Student: The target is the polymerase nucleotidyl transferase domain-containing protein from Burkholderiaceae: MRPSEALARHRVEVLRILDAAGVQSVRVFGSVARGEDTEESDLDLWIDAPPGFTLLDLGRLIADLKELLGVPVDIGTGFRTQRIADDVARDAKPLRVWLASMADGEGNAT

The starting nanobody, numbered sequentially along its chain, is: QVQLVESGGGLVQAGGSLRLSCAASGSLGSDYLMGWYRQAPGKERELVAAISSTGTITYYADSVKGRFTISRDNAKNTVYLQMNSLKPEDTAVYYCAAFLFSTEREYWGQGTQVTVSS

Modelled complex:
């Protein structure tokens, strides 16, 4: 299953997991945001973490999303290279906006 | 057993740079996170930066974005924190930590002192 399909199928529970973790802002980026994901793609998320966010919180969030979605999940707020940071700035979409576009069928046309 | 050994702390003037290292050994497996916490006197410990074992996931606290860079050795199990444009507010004990997905547990180093003088 492609990450975009898994994300849309589980949108209610994904949002619940993110809310429970206290994440203040979530954006999807990479191949999912561009509509180019395949069954081999990762789900790439960019978050703004709440104050006091720990390594344990980050690890649990990643593990919970991987289990729910059955796909690899990458989460971060910064990247090793400027190229990746530029890609996020260009492609990133608020998760709730992306999910709304999938429910309206605009993404399904393709 | 998992062991984490920090190095690279010290005294540096404001505006300067330091590079911290953390070497991990033991039963880490292939899927884990490593990161750096810091704790200043009288304050709670805060996560500063983290990186996944593959290097594709990174995290930075807002207070250090653009100044600190976390990276890992290609040989794996060693992470670095490059600290640039240091401020007195960065003065703290810096702790290396690891989260192993296999155990869902967090492991800690002993800490290394970083002191930034004005």
């Amino acid at each position: 299953m492609r990450p975009s399909e898994a994300l849309a199928r589980h949108r209610v529970e994904v949002l619940r997991i993110l809310d429970a973790a206290g994440v203040q802002s979530v954006r999807v980026f990479g191949s999912v945001a561009r509509g180019e994901d395949t069954e081999e793609s990762d789900l790439d998320l960019w978050i703004d973490a709440p104050p006091g966010f720990t390594l344990l919180d980050l690890g649990r969030l990643i593990a919970d999303l991987k289990e729910l979605l059955g796909v690899p999940v990458d989460i971060g707020t910064g990247f090793r290279t400027q190229r990746i940071a530029d890609d996020v700035a260009r492609d990133a979409k608020p998760l709730r906006v992306w999910l709304a576009s999938m429910a309206d069928g605009e993404g399904n046309a393709t | 057993q998992v062991q984490l050994v920090e190095s690279g702390g010290g005294l540096v003037q404001a505006g300067g740079s330091l590079r911290l290292s953390c070497a991990a050994s033991g039963s880490l497996g292939s899927d884990y996170l490593m990161g750096w916490y810091r704790q200043a006197p009288g304050k709670e410990r805060e996560l500063v930066a983290a990186i996944s074992s593959t290097g594709t996931i990174t995290y930075y606290a807002d207070s250090v974005k653009g100044r600190f860079t976390i990276s890992r050795d290609n040989a794996k199990n060693t992470v670095y924190l490059q600290m640039n444009s240091l401020k007195p507010e960065d003065t703290a004990v810096y702790y290396c930590a690891a989260f192993l997905f296999s155990t869902e547990r967090e492991y800690w180093g002993q800490g290394t002192q970083v002191t930034v003088s004005s």

Tutor: All structures and outcomes here are computed predictions, with no binding measurements behind them.

Student: The first trial is p.Thr58Ile in CDR2, where the binder's threonine hydrogen-bonds to the backbone of target Thr77 and Gly78. Could you check whether it makes a stronger partner than the reference, our best design so far?

Tutor: No, an equivalent one is predicted, so the reference stays. Isoleucine rests against target Ile75 and binder Lys65 reaches target Phe79, perhaps offsetting the lost hydrogen bonds.

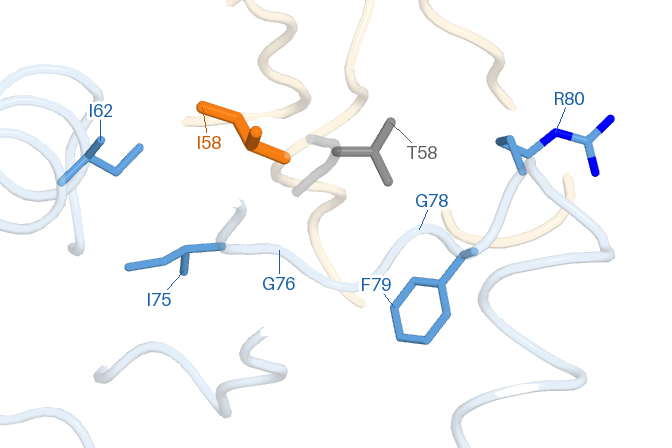
The p.Thr58Ile swap, old side chain gray and new orange, with target residues including Ile75, Gly78 and Phe79 in blue. Dashes in these pictures mark polar contacts in a single prediction; some don't hold up in repeat predictions, and the text doesn't count them.

Student: Binder Leu33, in CDR1, lies against target Leu55, Leu58 and Ile62. True or false: p.Leu33Gly weakens binding.

Tutor: True, predicted binding is far weaker. No reliable pose emerges, probably because glycine leaves that hydrophobic helix face uncovered.

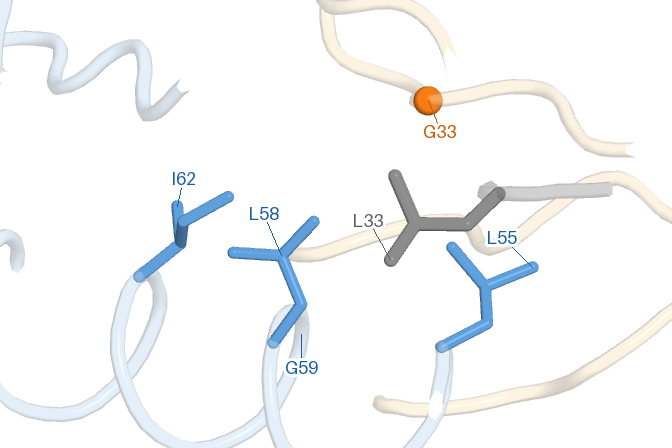
The p.Leu33Gly swap beside target Leu55, Leu58 and Ile62.

Student: In CDR2, binder Tyr59 touches target Phe53 and Thr77. Is p.Tyr59Pro a gain, a loss or neutral?

Tutor: A predicted loss. Proline touches target Leu58 and Thr77 but not Phe53, and binder Thr58 loses its backbone bond to Thr77. Proline may distort this stretch of backbone.

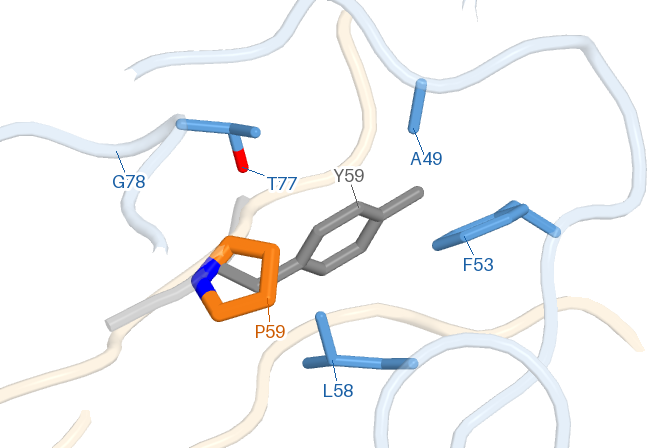
The p.Tyr59Pro swap near target Phe53, Leu58 and Thr77.

Student: Binder Phe101, in CDR3, covers target Gly59, Ile62 and Ala63. Choose a label for p.Phe101Tyr: beneficial, detrimental or neutral.

Tutor: Detrimental, in the model. Tyrosine keeps Gly59 and Ala63 but loses Ile62, while binder Ile57 parts from target Ile75. A hydroxyl may suit this nonpolar surface poorly.

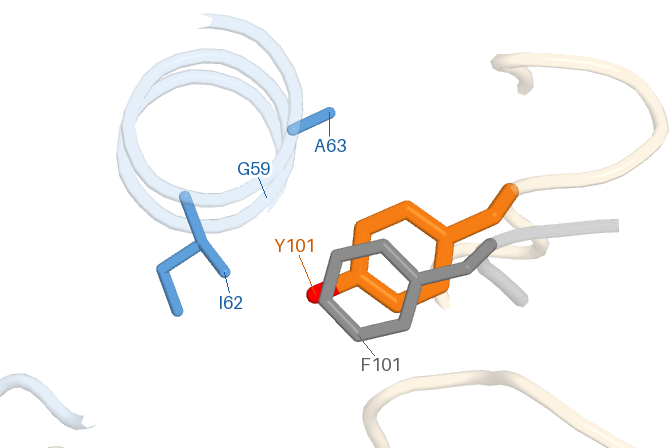
The p.Phe101Tyr swap with target Gly59, Ile62 and Ala63.

Student: Binder Ile57, in CDR2, leans on target Asp74 and Ile75. Does p.Ile57Pro hurt binding?

Tutor: No, predicted binding is essentially unchanged, and the reference stands. Proline makes no lasting contact, though binder Lys65 meets target Phe79. Isoleucine may have been contributing little.

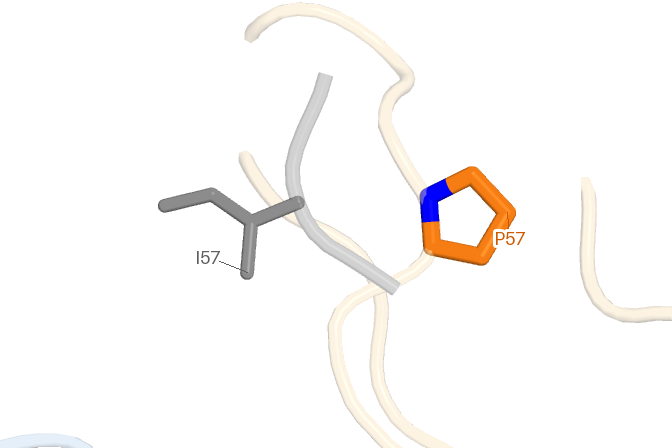
The p.Ile57Pro swap, with the old binder laid onto the new pose and no target residue close enough to draw.

Student: In CDR3, binder Phe99 sits on target Leu55, Leu56 and Gly59. Would p.Phe99Ser bind less well than the reference?

Tutor: Yes, it is expected to bind far less well, and the model finds no convincing placement. Small, polar serine presumably cannot replace a ring covering two leucines.

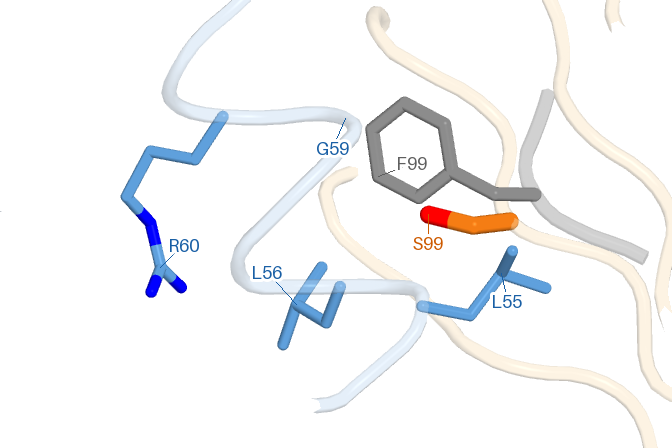
The p.Phe99Ser swap facing target Leu55, Leu56 and Gly59.

Student: Binder Glu106, in CDR3, only grazes target Leu55 and Leu56. Could you check whether p.Glu106Asp gives a stronger partner?

Tutor: No, a weaker one is predicted. Aspartate just brushes Leu56, and binder Thr58 loses its backbone bond to target Thr77. The local contacts do not explain that distant change.

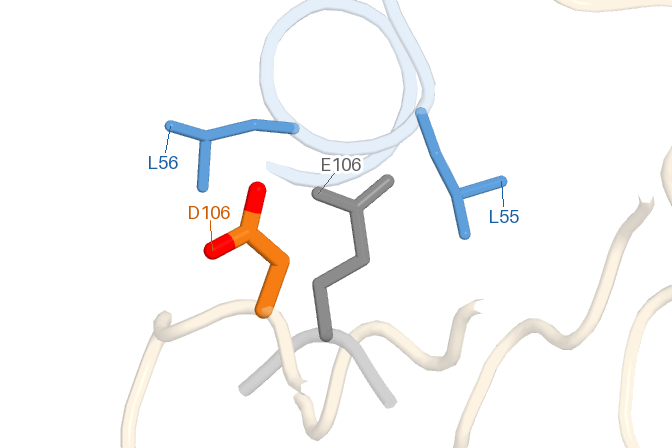
The p.Glu106Asp swap near target Leu55 and Leu56.

Student: At that same glutamate, true or false: p.Glu106Val weakens binding.

Tutor: False; computed binding barely shifts, so glutamate stays. Valine settles against target Leu56, a possible benefit cancelled elsewhere: binder Tyr37, Ile57 and Tyr59 lose touch with target Thr54, Asp74 and Thr77, respectively.

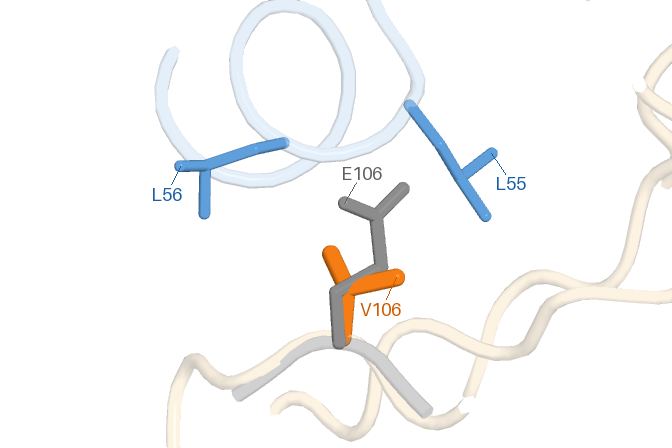
The p.Glu106Val swap alongside target Leu55 and Leu56.

Student: Back to binder Ile57, against target Asp74 and Ile75. Label p.Ile57Met as gain, loss or neutral.

Tutor: A predicted gain, and it becomes the reference. Methionine keeps both contacts and adds target Gly76. Its longer, flexible side chain probably follows the strand better.

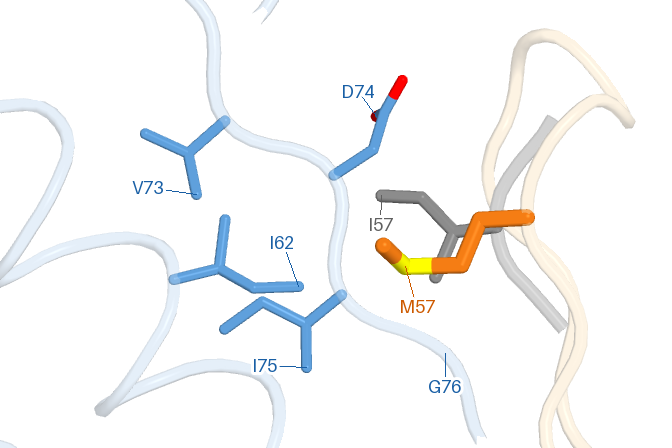
The p.Ile57Met swap with target Asp74, Ile75 and Gly76.

Student: In this reference, binder Thr58 pairs its backbone with target Thr77. Is p.Thr58Val beneficial, detrimental or neutral?

Tutor: Beneficial by prediction, so it joins Met57 in the reference. Valine forms backbone bonds with target Thr77 and Gly78 and nestles against Gly78, Phe79 and Arg80. Binder Thr54 gains a bond to target Arg80, and Met57 reaches target Asp44 and Trp46. Replacing a hydroxyl with a methyl at similar size may seat CDR2 more snugly.

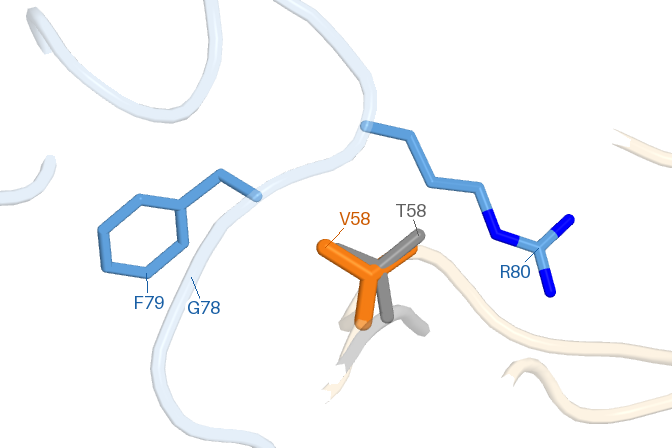
The p.Thr58Val swap beside target Gly78, Phe79 and Arg80.

Student: Binder Leu33 still meets target Leu55, Leu58 and Ile62. Does p.Leu33Tyr hurt binding?

Tutor: Yes, it hurts predicted binding badly. Tyrosine keeps those contacts and even hydrogen-bonds to the backbone of target Ile75. But binder Thr54 loses target Arg80, Met57 loses target Asp44, and binder Arg72 approaches the like-charged Arg80. The bulkier ring may shift the whole binder.

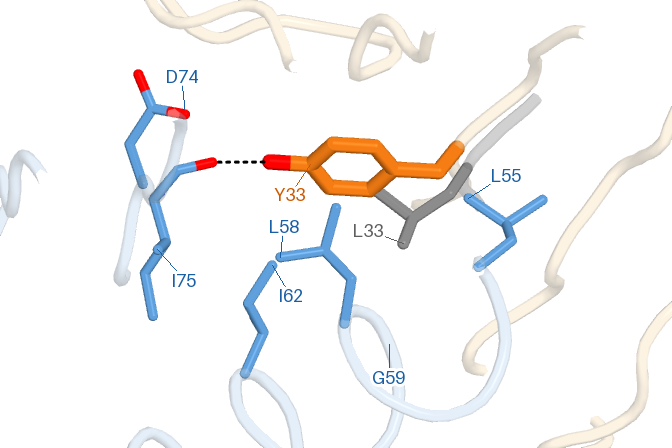
The p.Leu33Tyr swap among target Leu55, Leu58, Ile62 and Ile75.

Student: Would p.Leu33Phe, replacing the same leucine, bind less well than the reference?

Tutor: Yes, far less well in the model, with no dependable pose. Since glycine and both rings fare badly, this site seems to need leucine's size and shape.

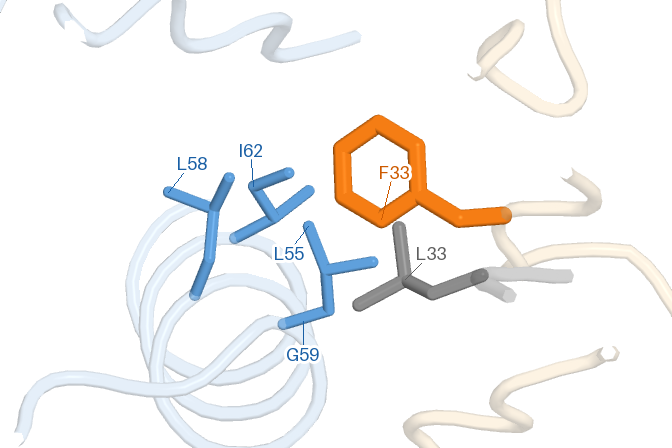
The p.Leu33Phe swap near target Leu55, Leu58 and Ile62.

Student: Binder Thr56, in CDR2, hydrogen-bonds through its backbone to target Asp74 and Arg80 and touches Ile84. Could you check whether p.Thr56Lys makes a stronger partner?

Tutor: No, a much weaker one is expected. Lysine forms salt bridges with target Asp42 and Asp44, but threonine's contacts vanish, and binder Ile51 and Ser52 release target Arg80. The new charge pairs apparently cannot repay that loss.

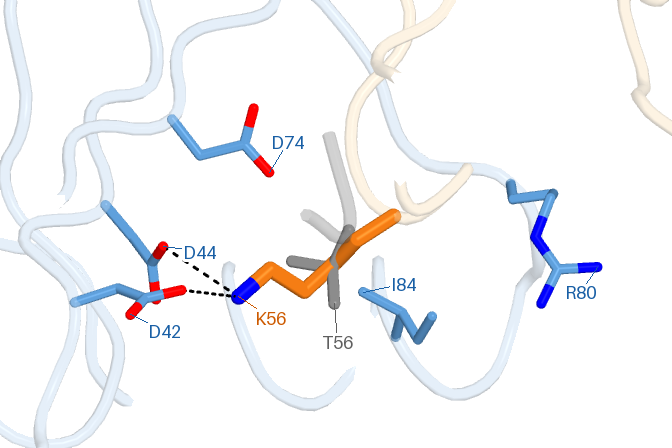
The p.Thr56Lys swap with target Asp42, Asp44, Asp74 and Arg80.

Student: Binder Tyr59 now contacts target Ala49, Phe53, Leu58 and Thr77. True or false: p.Tyr59Phe weakens binding.

Tutor: True, predicted binding weakens. Phenylalanine retains only Ala49 and Thr77. Binder Val58 gains a bond to Thr77, but binder Ile51 and Ser52 lose target Arg80. The hydroxyl may help position the ring, though it shows no hydrogen bond to the target.

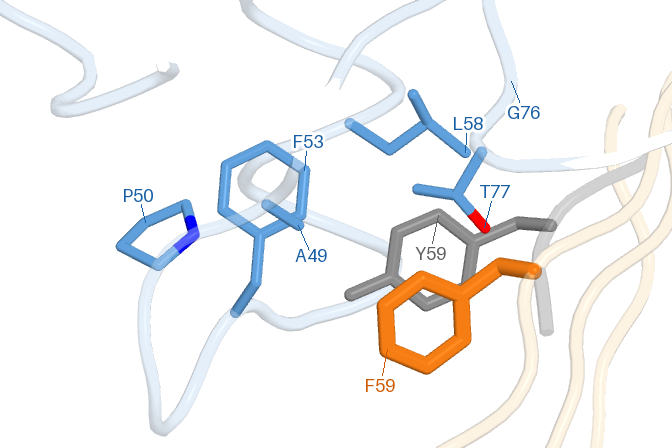
The p.Tyr59Phe swap amid target Ala49, Phe53, Leu58 and Thr77.

Student: Binder Val58 bonds to the backbone of target Thr77 and Gly78 and lies along Gly78, Phe79 and Arg80. Is p.Val58Phe a gain, a loss or neutral?

Tutor: A large predicted loss. Phenylalanine keeps only the Thr77 bond. Binder Tyr60 picks up target Gly78, but binder Ile51 and Ser52 let go of target Arg80. The ring is probably too big to lie against this loop.

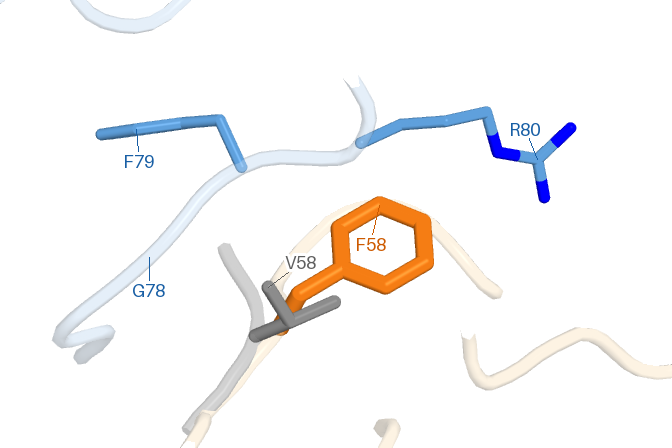
The p.Val58Phe swap by target Gly78, Phe79 and Arg80.

Student: Returning to binder Phe101, over target Gly59, Ile62 and Ala63, would you call p.Phe101Val beneficial, detrimental or neutral?

Tutor: Strongly detrimental, as modelled. Valine loses Gly59, and binder Met57 loses target Asp44. Binder Glu104 reaches target Ala63 but nears the like-charged Asp64, while binder Arg72 nears target Arg80. Valine seems too short to cover the flat patch at the glycine.

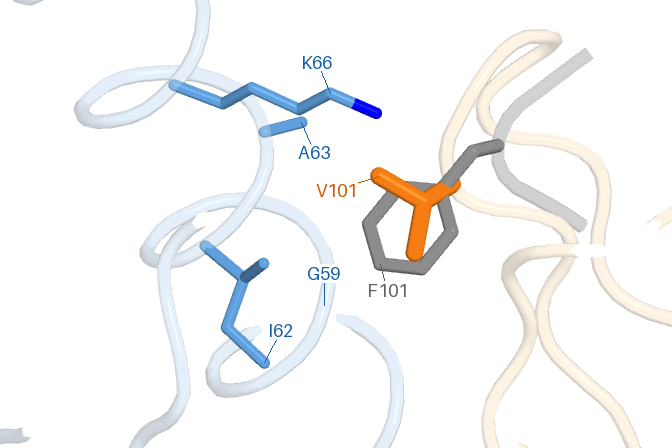
The p.Phe101Val swap facing target Gly59, Ile62 and Ala63.

Student: Binder Ser52, in CDR2, hydrogen-bonds to target Arg80 through both backbone and side chain. Does p.Ser52Arg hurt binding?

Tutor: No, it is predicted to help, and becomes the reference. Arginine keeps the backbone bond, lies against target Asp74 in a salt bridge, and hydrogen-bonds to the backbone of target Val73. Binder Met57 also reaches target Leu45. These gains apparently outweigh losing the salt bridge from binder Asp31 to target Lys66, Leu33's contact with target Ile62, and Thr56's bond to Asp74.

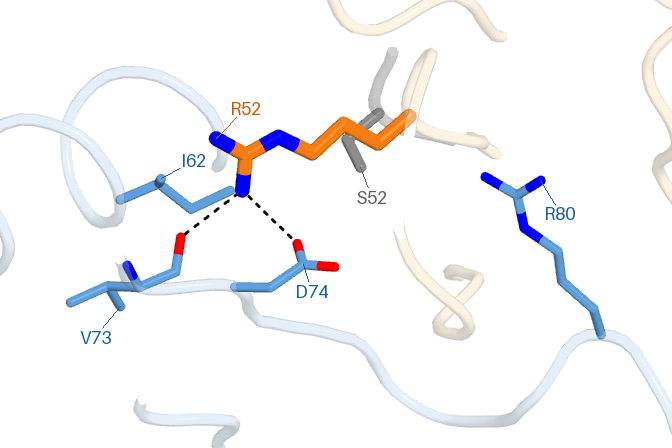
The p.Ser52Arg swap with target Val73, Asp74 and Arg80.

Student: Which design is best overall?

Tutor: The one combining p.Ser52Arg, p.Ile57Met and p.Thr58Val, with a confidently modelled interface and far better predicted binding than the start: QVQLVESGGGLVQAGGSLRLSCAASGSLGSDYLMGWYRQAPGKERELVAAIRSTGTMVYYADSVKGRFTISRDNAKNTVYLQMNSLKPEDTAVYYCAAFLFSTEREYWGQGTQVTVSS

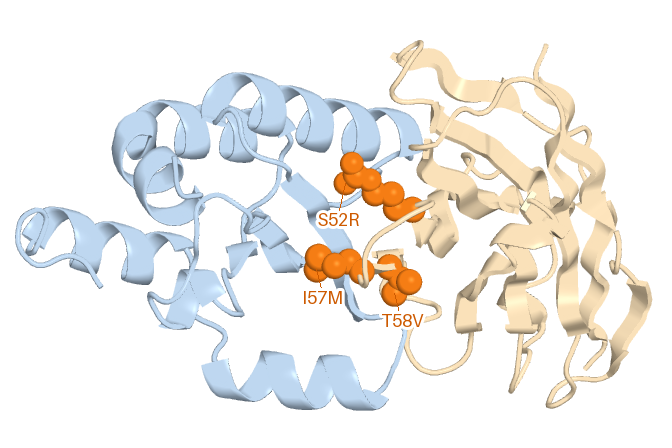
The final complex, target pale blue and binder pale orange, with side chains that differ from the start as orange spheres.

Student: What does this target want from a binder?

Tutor: The predictions favor nonpolar cover for the target helix from Leu55 to Ile62, with leucine at binder position 33 and phenylalanines at 99 and 101. Framework Tyr37 and Leu47 also contact this region, though neither was varied.

They also favor CDR2 lying closely along target Val73 to Arg80, held by backbone hydrogen bonds. That calls for arginine at 52 to pair with Asp74, threonine at 56, flexible methionine at 57, compact valine at 58 and tyrosine at 59.

They disfavor glycine or rings at 33, small side chains at 99 or 101, tyrosine at 101, lysine at 56, a ring at 58, proline or phenylalanine at 59, and aspartate at 106. A new hydrogen bond or salt bridge appears to be a poor trade when it loosens the hold on target Arg80.